# Heavy-chain substitutions in an antibody Fv against a bacterial acyl carrier protein

The binder covered a mostly helical face of a bacterial acyl carrier protein, where exposed hydrophobic side chains lay among a few polar residues and several glutamates. It was an antibody Fv, with one heavy-chain and one light-chain variable domain. Every structure and effect reported here came from computational prediction, not measurement.

Target sequence: MTNIEKYNNAFVEVFGVEIAVLDDGFSKDSVDAWDSVHQLNIIALLEESLDIMFDPEDIMEFTSYGKGREILKKYDVEL

Starting design: VH: QVQLVQSGAEVKKPGASVKVSCKAFGYSFILRLIHWVRQAPGQGLEWVGWIFPYDGDTNYAQKFQGRVTMTRDTSISTAYMELSRLRSDDTAVYYCARAFTNRTELDIWGQGTMVTVSS VL: DIQMTQSPSSVSASVGDRVTIACRASESITNGVNWYQQRPGKAPQLLIYATTNLQSGVPSRFSGSGSGTDFTLTINSLQPEDFATYYCQQGDDGRLTFGGGTKLEIK

Backbone model:
Amino acid sequence: MTNIEKYNNAFVEVFGVEIAVLDDGFSKDSVDAWDSVHQLNIIALLEESLDIMFDPEDIMEFTSYGKGREILKKYDVEL
Amino acid sequence: QVQLVQSGAEVKKPGASVKVSCKAFGYSFILRLIHWVRQAPGQGLEWVGWIFPYDGDTNYAQKFQGRVTMTRDTSISTAYMELSRLRSDDTAVYYCARAFTNRTELDIWGQGTMVTVSS
Amino acid sequence: DIQMTQSPSSVSASVGDRVTIACRASESITNGVNWYQQRPGKAPQLLIYATTNLQSGVPSRFSGSGSGTDFTLTINSLQPEDFATYYCQQGDDGRLTFGGGTKLEIK
């Protein structure tokens, strides 16, 4: 699987959404189901699939699909 | 390498307490629940409880309520289980194991810690 | 709490046999059942999660099925490494309960 496929699949698995709804505006502010537990589950799946370990600050700031893409640049993950 | 490494075997007298540690390697400790499961010699698996390292929240099996305390130190990626007022039927191997917060399977287990309670 | 009744408690079988292990919940469960293999002196290892999903690295001769209160683990064409103890487990309400175990012995 490609990195963007791994990234999208984490959201599909945790939120039960279709890939088509995923964009940079998919966020804690716009998605009622997005809470701390869902956020941590996204991050846990990405650590496994992308073989990285997020810094604590990045875990806290991972509040949207768009933010997540920006954060992954720090870890040399191209989406 | 994802793994959970537990503290060494303990021998205790009835009435004492024991504190077992479980150190996580290879993943972000705060993201997954740590469950504790015990197994008396020749017996099956018995759930003790879980802790969520992110916030320290816990859930204990009713049998252990009032005798077990689960804690963690996120700075060293370590979970602890303390069992008090030990009795001989607390003799068991105690395992830590991890799970996603929204899932029920235990995908990585520690090697186990033998706790022996004898007079 | 939800009780898990596992049967049989032991079974004797030969390499190449097909074995089915049953697990019954005391009330209907929604999160499915997980299955573990435990070899003597070792920690349990996850085989199947959410009733039917094989954990990474688990051979396809293992399969799980069931719903509601009745669940099964099936091992097709037993191999020498399959002789171990097997446990089912449920986790509805965030509280886990295990079946009593099934010891699979070589005939």
């Amino acid at each position: 699987m490609t990195n963007i496929e791994k990234y999208n699949n984490a959201f599909v698995e945790v939120f039960g959404v279709e890939i088509a709804v995923l964009d940079d505006g998919f966020s804690k502010d716009s998605v009622d189901a997005w809470d701390s537990v869902h956020q941590l589950n996204i991050i846990a799946l990405l650590e496994e699939s992308l073989d990285i370990m997020f810094d604590p600050e990045d875990i806290m700031e991972f509040t949207s699909y768009g933010k997540g893409r920006e954060i992954l640049k720090k870890y040399d993950v191209e989406l | 390498q994802v793994q959970l490494v537990q503290s060494g075997a303990e021998v205790k007298k009835p009435g004492a307490s024991v504190k077992v540690s479980c150190k996580a390697f290879g993943y972000s400790f705060i993201l997954r629940l740590i469950h504790w499961v015990r197994q008396a010699p020749g017996q099956g698996l018995e759930w003790v409880g879980w802790i969520f390292p992110y916030d320290g929240d816990t859930n204990y099996a009713q049998k252990f309520q009032g005798r077990v305390t689960m804690t963690r130190d996120t700075s060293i990626s370590t979970a602890y289980m303390e069992l008090s007022r030990l009795r001989s039927d607390d003799t068991a191997v105690y395992y830590c194991a991890r799970a996603f917060t929204n899932r029920t399977e235990l995908d990585i287990w520690g090697q186990g810690t033998m706790v022996t309670v004898s007079s | 709490d939800i009780q898990m009744t596992q049967s049989p408690s032991s079974v004797s079988a030969s390499v190449g046999d097909r074995v089915t292990i049953a697990c019954r919940a005391s009330e209907s469960i929604t999160n499915g059942v997980n299955w573990y293999q435990q070899r003597p002196g070792k920690a349990p290892q996850l085989l199947i999660y959410a009733t039917t999903n094989l954990q990474s690295g688990v051979p396809s001769r293992f399969s799980g099925s069931g719903s509601g209160t009745d669940f099964t683990l099936t091992i097709n064409s037993l191999q020498p490494e399959d002789f171990a103890t097997y446990y089912c487990q449920q986790g509805d309400d965030g509280r886990l309960t295990f079946g009593g175990g099934t010891k699979l012995e070589i005939k």

Residues were numbered sequentially along each chain, not by an antibody scheme. In the starting model, CDR-H1 laid heavy-chain Leu31 across target Leu40, Ile43, Ala44, Glu47 and Ile59. CDR-H2 also met target Leu40, while CDR-H3 reached target Glu13, Asn41, Ala44, Leu45 and Glu48. Each mutant was made from and compared with the baseline, meaning the best design up to that point.

## The surface around target Leu40, Asn41 and Ala44

Heavy-chain T101P, in CDR-H3, lowered predicted affinity and was not kept. The threonine had formed a hydrogen bond with target Asn41. Proline has no hydroxyl and restricts the backbone, and either feature may have mattered in this loop, but the mutant's placement was too uncertain to tell.

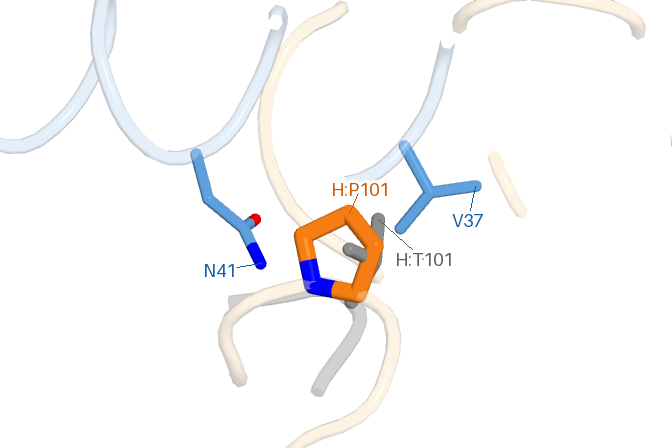
Heavy-chain T101P is shown with the old side chain in gray, the new one in orange, and target Val37 and Asn41 in blue. Throughout, dashed lines are the polar contacts of just the one model drawn; some don't hold up in repeat predictions, and the text doesn't count them.

When heavy-chain Y54K was applied in CDR-H2, predicted binding weakened sharply. The tyrosine had rested against target Leu40, whereas the lysine mutant had no reliable bound arrangement. A flexible, charged side chain was probably a poor replacement for a ring lying on a hydrophobic surface.

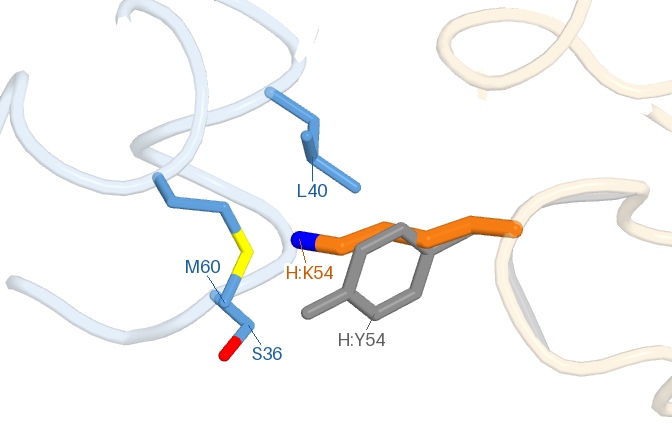
Heavy-chain Y54K is laid onto the earlier design's pose, beside target Ser36, Leu40 and Met60.

Computationally, the mutant carrying heavy-chain R32I in CDR-H1 bound far less favorably than the baseline. The arginine had both packed against target Ala44 and formed a salt bridge with target Glu48. No dependable contacts emerged for isoleucine, which is shorter and uncharged and presumably could not fill both roles.

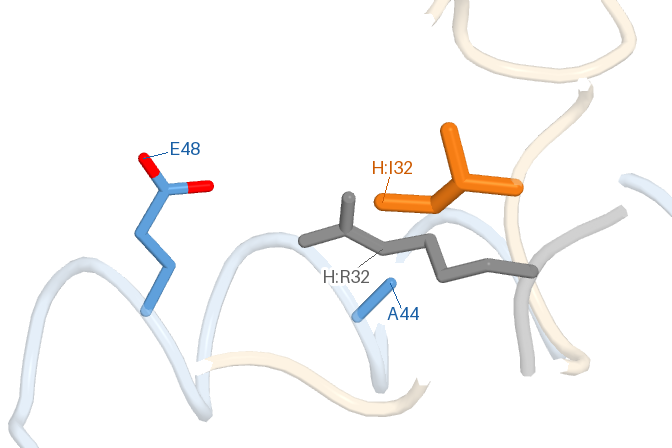
Heavy-chain R32I is shown with target Ala44 and Glu48.

Heavy-chain Y54R was expected to weaken the complex greatly. The tyrosine's contact with target Leu40 again gave way to an uncertain pose. Arginine's flat guanidinium group can sometimes stand in for a ring, but the result suggested that positive charge suited this spot poorly in either form.

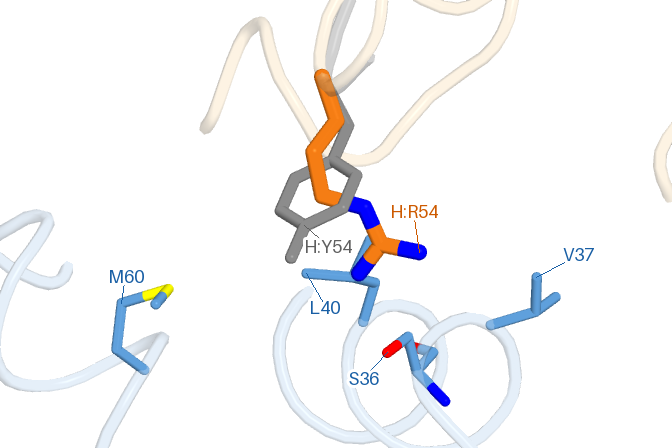
Heavy-chain Y54R is superimposed on the earlier design's pose, with target Ser36, Val37, Leu40 and Met60.

## The CDR-H1 edge and the CDR-H3 loop

Heavy-chain G26Y, in CDR-H1, was annotated as roughly neutral for predicted affinity, and the starting design remained the baseline. Glycine had only grazed target Met53, and tyrosine did no more. This edge of the interface appeared to have room for a ring but little for it to grip.

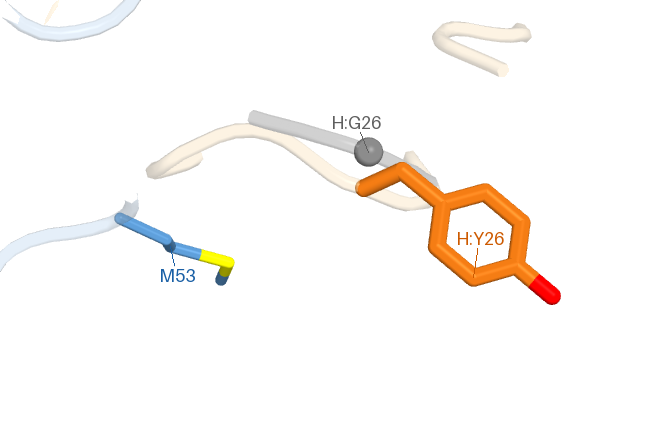
Heavy-chain G26Y is shown near target Met53.

Heavy-chain F100Y, in CDR-H3, cut predicted affinity steeply. The phenylalanine had lain against target Ala44 and Leu45, and the mutant could not be placed with confidence. Tyrosine adds only a hydroxyl, so the site may have been too tight or too nonpolar to accept that group.

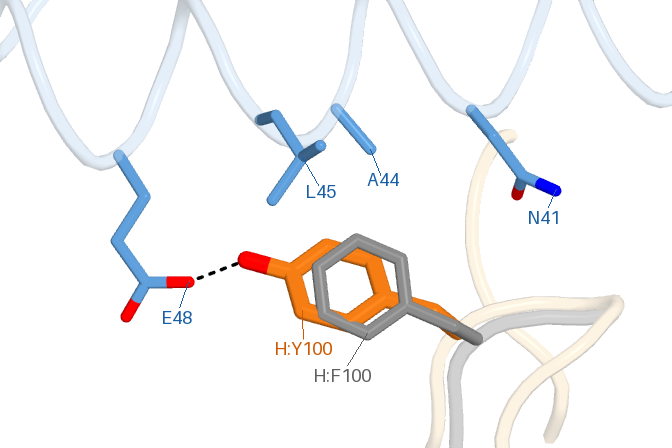
Heavy-chain F100Y is shown with target Asn41, Ala44, Leu45 and Glu48.

With heavy-chain N102L applied in CDR-H3, binding was predicted to strengthen, and this mutant became the baseline. The asparagine had hydrogen-bonded to target Asn41, whereas leucine packed against target Val37, His38 and Asn41. Neighboring heavy-chain Thr101 also lost its hydrogen bond to target Asn41. The broader packing apparently outweighed both losses, plausibly because exposed hydrogen bonds gain little over those made with water.

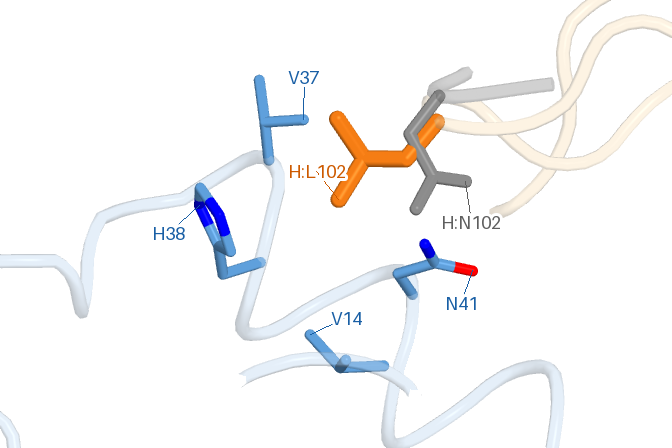
Heavy-chain N102L is shown with target Val14, Val37, His38 and Asn41.

## CDR-H1 and CDR-H2 at target Glu47 and Leu40

In the computation, heavy-chain S28R in CDR-H1 bound much less favorably than the new baseline. The serine had hydrogen-bonded to target Glu47 through both its backbone and its side chain, while the arginine mutant's pose was unresolved. Although arginine complements glutamate in charge, it was probably too long to preserve that close geometry.

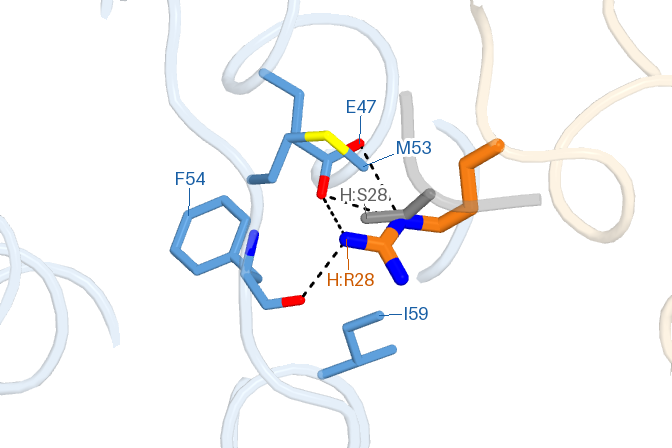
Heavy-chain S28R is shown with target Glu47, Met53, Phe54 and Ile59.

Heavy-chain Y54D was expected to leave the complex far weaker. In this baseline the tyrosine touched target Ser36, Leu40 and Met60, and aspartate yielded no trustworthy placement. A negative residue had now fared poorly alongside two positive ones, which pointed to lost ring packing, or the cost of burying any charge, as the shared problem.

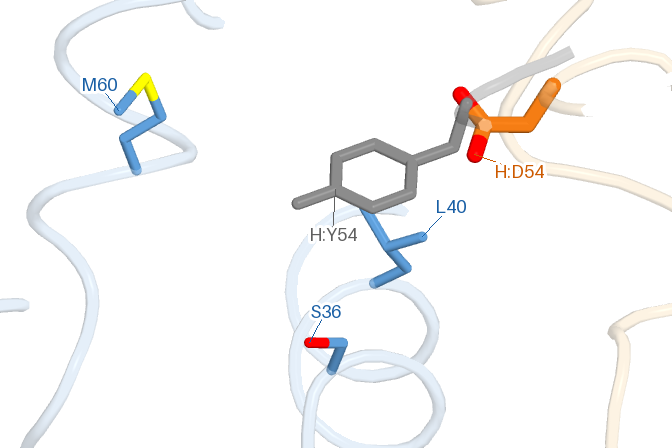
Heavy-chain Y54D is shown with target Ser36, Leu40 and Met60.

## CDR-H3 along the helix from target Val37 to Glu48

The annotation for heavy-chain T101V was essentially no change in predicted affinity, so the baseline kept its threonine. That residue now hydrogen-bonded to the backbone of target Val37. The similarly shaped valine packed against Val37 instead, and heavy-chain Ile30 lost contact with target Ile59. The gains and losses seemed about even, suggesting that the hydroxyl was dispensable here.

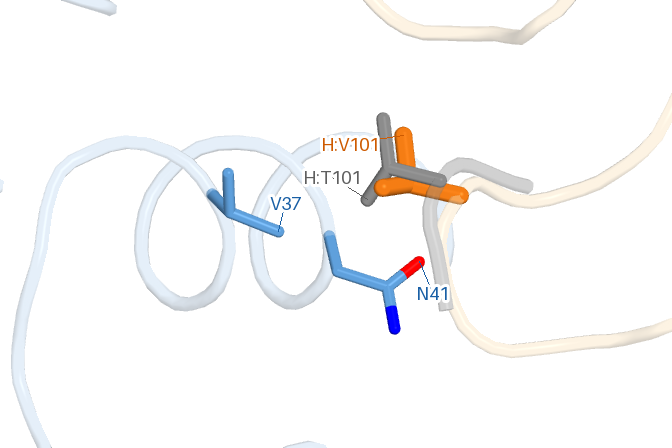
Heavy-chain T101V is shown with target Val37 and Asn41.

Heavy-chain F100V caused a large drop in predicted affinity. The phenylalanine had spanned target Asn41, Ala44 and Leu45, but the valine mutant settled into no convincing position. Hydrophobic character alone appeared insufficient, probably because a short, branched side chain could not cover the same stretch of helix.

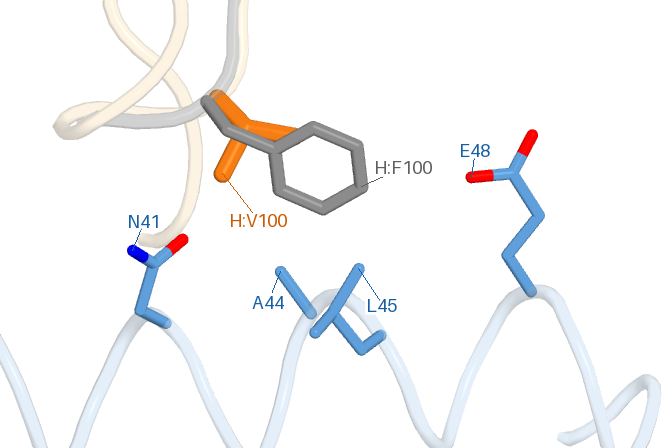
Heavy-chain F100V is shown with target Asn41, Ala44, Leu45 and Glu48.

When heavy-chain D107Y was introduced in CDR-H3, modelled binding weakened. The aspartate had sat near the like charge of target Glu48. Tyrosine hydrogen-bonded to that glutamate and packed against it, and heavy-chain Arg98 gained a salt bridge to it as well. Elsewhere, heavy-chain Ile30 parted from target Ile59, and heavy-chain Tyr54 from target Met60. The local gains may have come at the expense of fit across the wider interface.

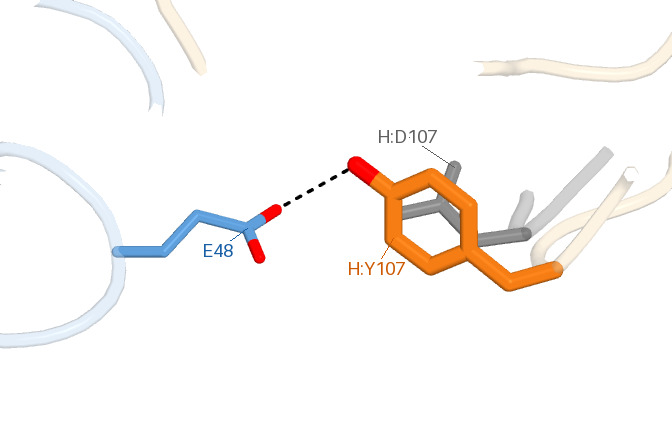
Heavy-chain D107Y is shown beside target Glu48.

Computationally, the binder carrying heavy-chain T101Y compared unfavorably with the baseline. Packing against target Val37 replaced the hydrogen bond to its backbone, and heavy-chain Ile30 again lost target Ile59. Valine had made the same exchanges without a penalty, so the contacts did not explain the difference, although the ring's bulk was a possible cause.

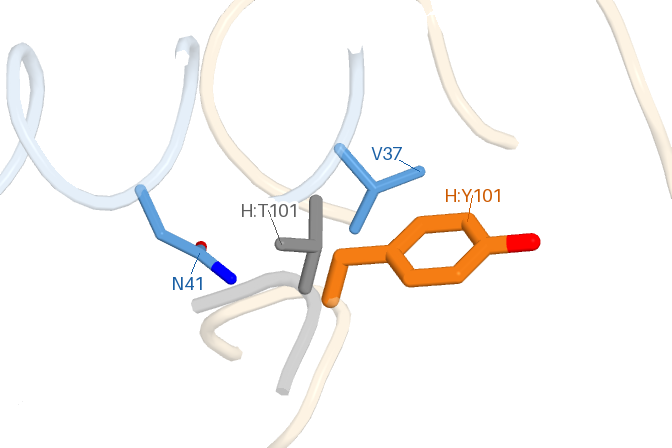
Heavy-chain T101Y is shown with target Val37 and Asn41.

## Beside target Glu47 and Glu48

Heavy-chain Y27L, in CDR-H1, was expected to weaken the complex severely. The tyrosine had only brushed target Glu47 and Met53, yet with leucine the binding pose became uncertain. Such light contacts did not account for the loss. The ring may instead have supported the loop that presented heavy-chain Ser28 and Leu31.

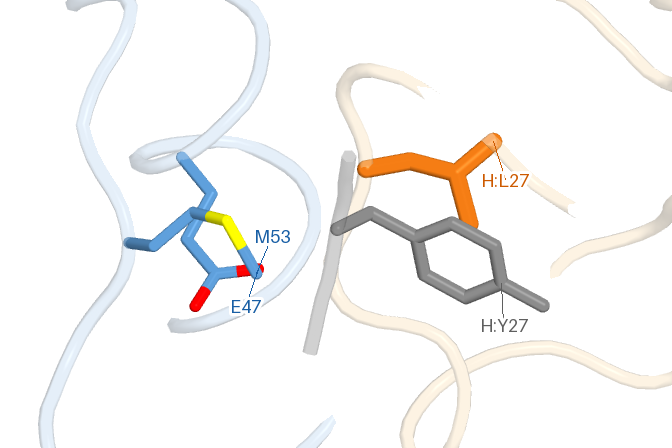
Heavy-chain Y27L is shown with target Glu47 and Met53.

Heavy-chain D107E was annotated as affinity-reducing in the prediction. The aspartate had been close to target Glu48, while the longer glutamate held no consistent contact with the target. Removing an apparent repulsion had again failed to help. The contacts left this unexplained, though aspartate may have helped to shape the base of CDR-H3.

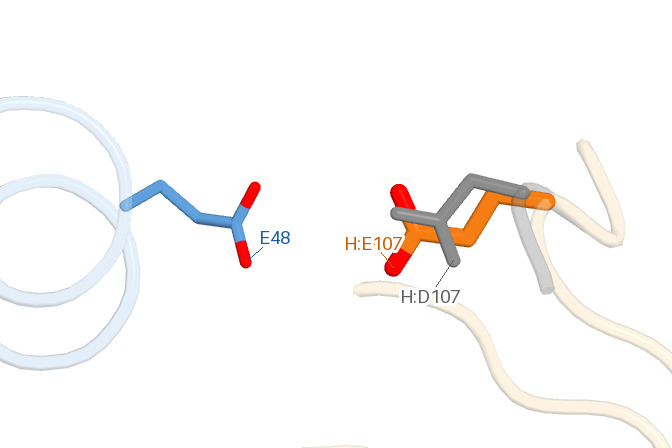
Heavy-chain D107E is shown beside target Glu48.

## CDR-H3 over target Asn41

Heavy-chain F100Q greatly lowered predicted affinity. Glutamine still touched target Asn41 and added a hydrogen bond to it, but gave up the ring's contacts with target Ala44 and Leu45. Heavy-chain Arg32 also lost its packing against target Ala44, as did heavy-chain Leu102 against target Asn41. Together with the tyrosine and valine mutants, this suggested a need for a large, wholly nonpolar side chain.

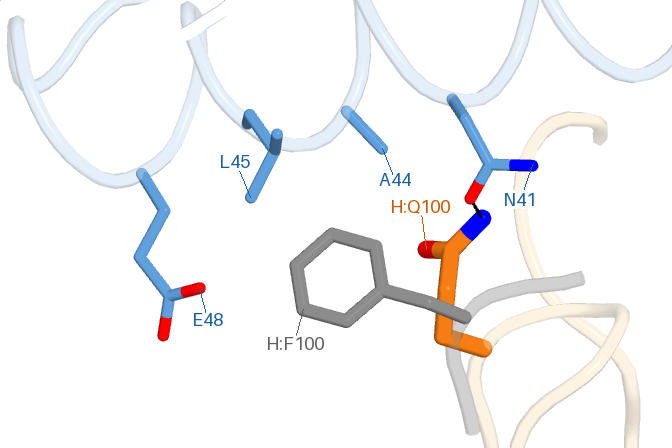
Heavy-chain F100Q is shown with target Asn41, Ala44, Leu45 and Glu48.

When heavy-chain T101P was applied to the baseline carrying N102L, predicted binding strengthened greatly, and the substitution was kept. The threonine's hydrogen bond to the backbone of target Val37 gave way to proline packing against target Asn41, and heavy-chain Leu102 gained a backbone hydrogen bond to that asparagine. The salt bridge with target Glu48 passed from heavy-chain Arg32 to heavy-chain Arg98.

The same substitution had been unfavorable in the starting design, and the two backgrounds differed only at heavy-chain position 102. Proline may therefore have held the loop in a shape that suited leucine at the next position but not asparagine.

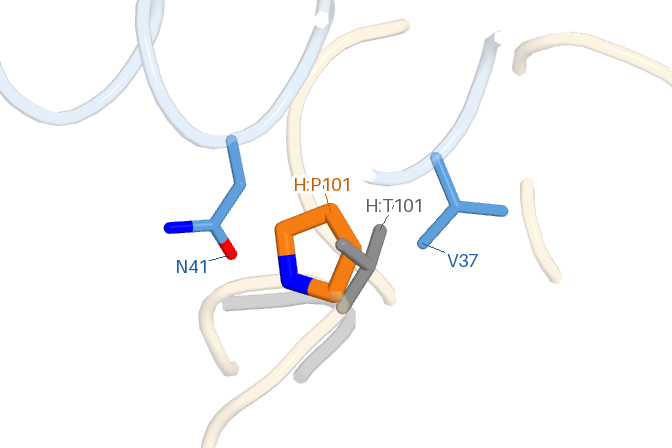
Heavy-chain T101P is shown with target Val37 and Asn41.

## The whole interface

The best design carried heavy-chain T101P and N102L, with the light-chain sequence unchanged. It was predicted to bind far better than the start, and its interface was modelled with confidence.

Final design: VH: QVQLVQSGAEVKKPGASVKVSCKAFGYSFILRLIHWVRQAPGQGLEWVGWIFPYDGDTNYAQKFQGRVTMTRDTSISTAYMELSRLRSDDTAVYYCARAFPLRTELDIWGQGTMVTVSS VL: DIQMTQSPSSVSASVGDRVTIACRASESITNGVNWYQQRPGKAPQLLIYATTNLQSGVPSRFSGSGSGTDFTLTINSLQPEDFATYYCQQGDDGRLTFGGGTKLEIK

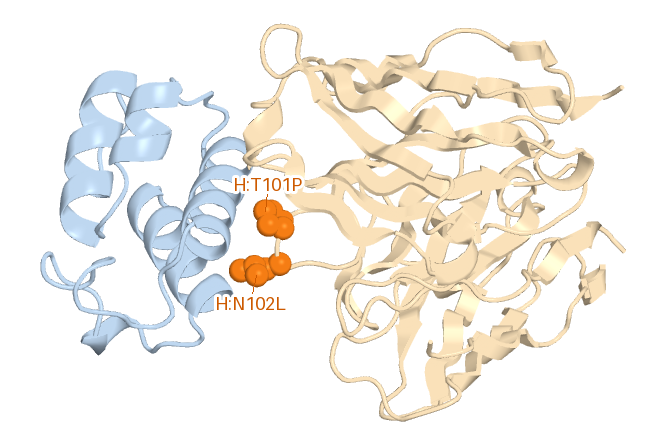
The whole final complex is shown with the target in pale blue, the binder in pale orange, and side chains that differ from the start as orange spheres.

The predictions favored hydrophobic coverage of the target's helical face: heavy-chain Phe100 over target Asn41, Ala44 and Leu45, heavy-chain Tyr54 over target Ser36, Leu40 and Met60, and heavy-chain Leu102 over target Val37, His38 and Asn41. Heavy-chain Pro101 was favored only beside that leucine. Heavy-chain Ile30, Leu31 and Phe52 extended the packing, though none was varied.

Among polar residues, the predictions favored a small hydrogen-bonding serine at heavy-chain position 28, facing target Glu47, and arginine at heavy-chain position 32. Heavy-chain Arg98 and Arg103, both untested, paired with target Glu48 and Glu13, respectively. Heavy-chain Tyr27 and Asp107 were best retained despite their unpromising contacts.

On the heavy chain, the changes predicted to be worth avoiding were charge at position 54, a smaller or more polar residue at 100, and a bulky side chain at 28 or 101.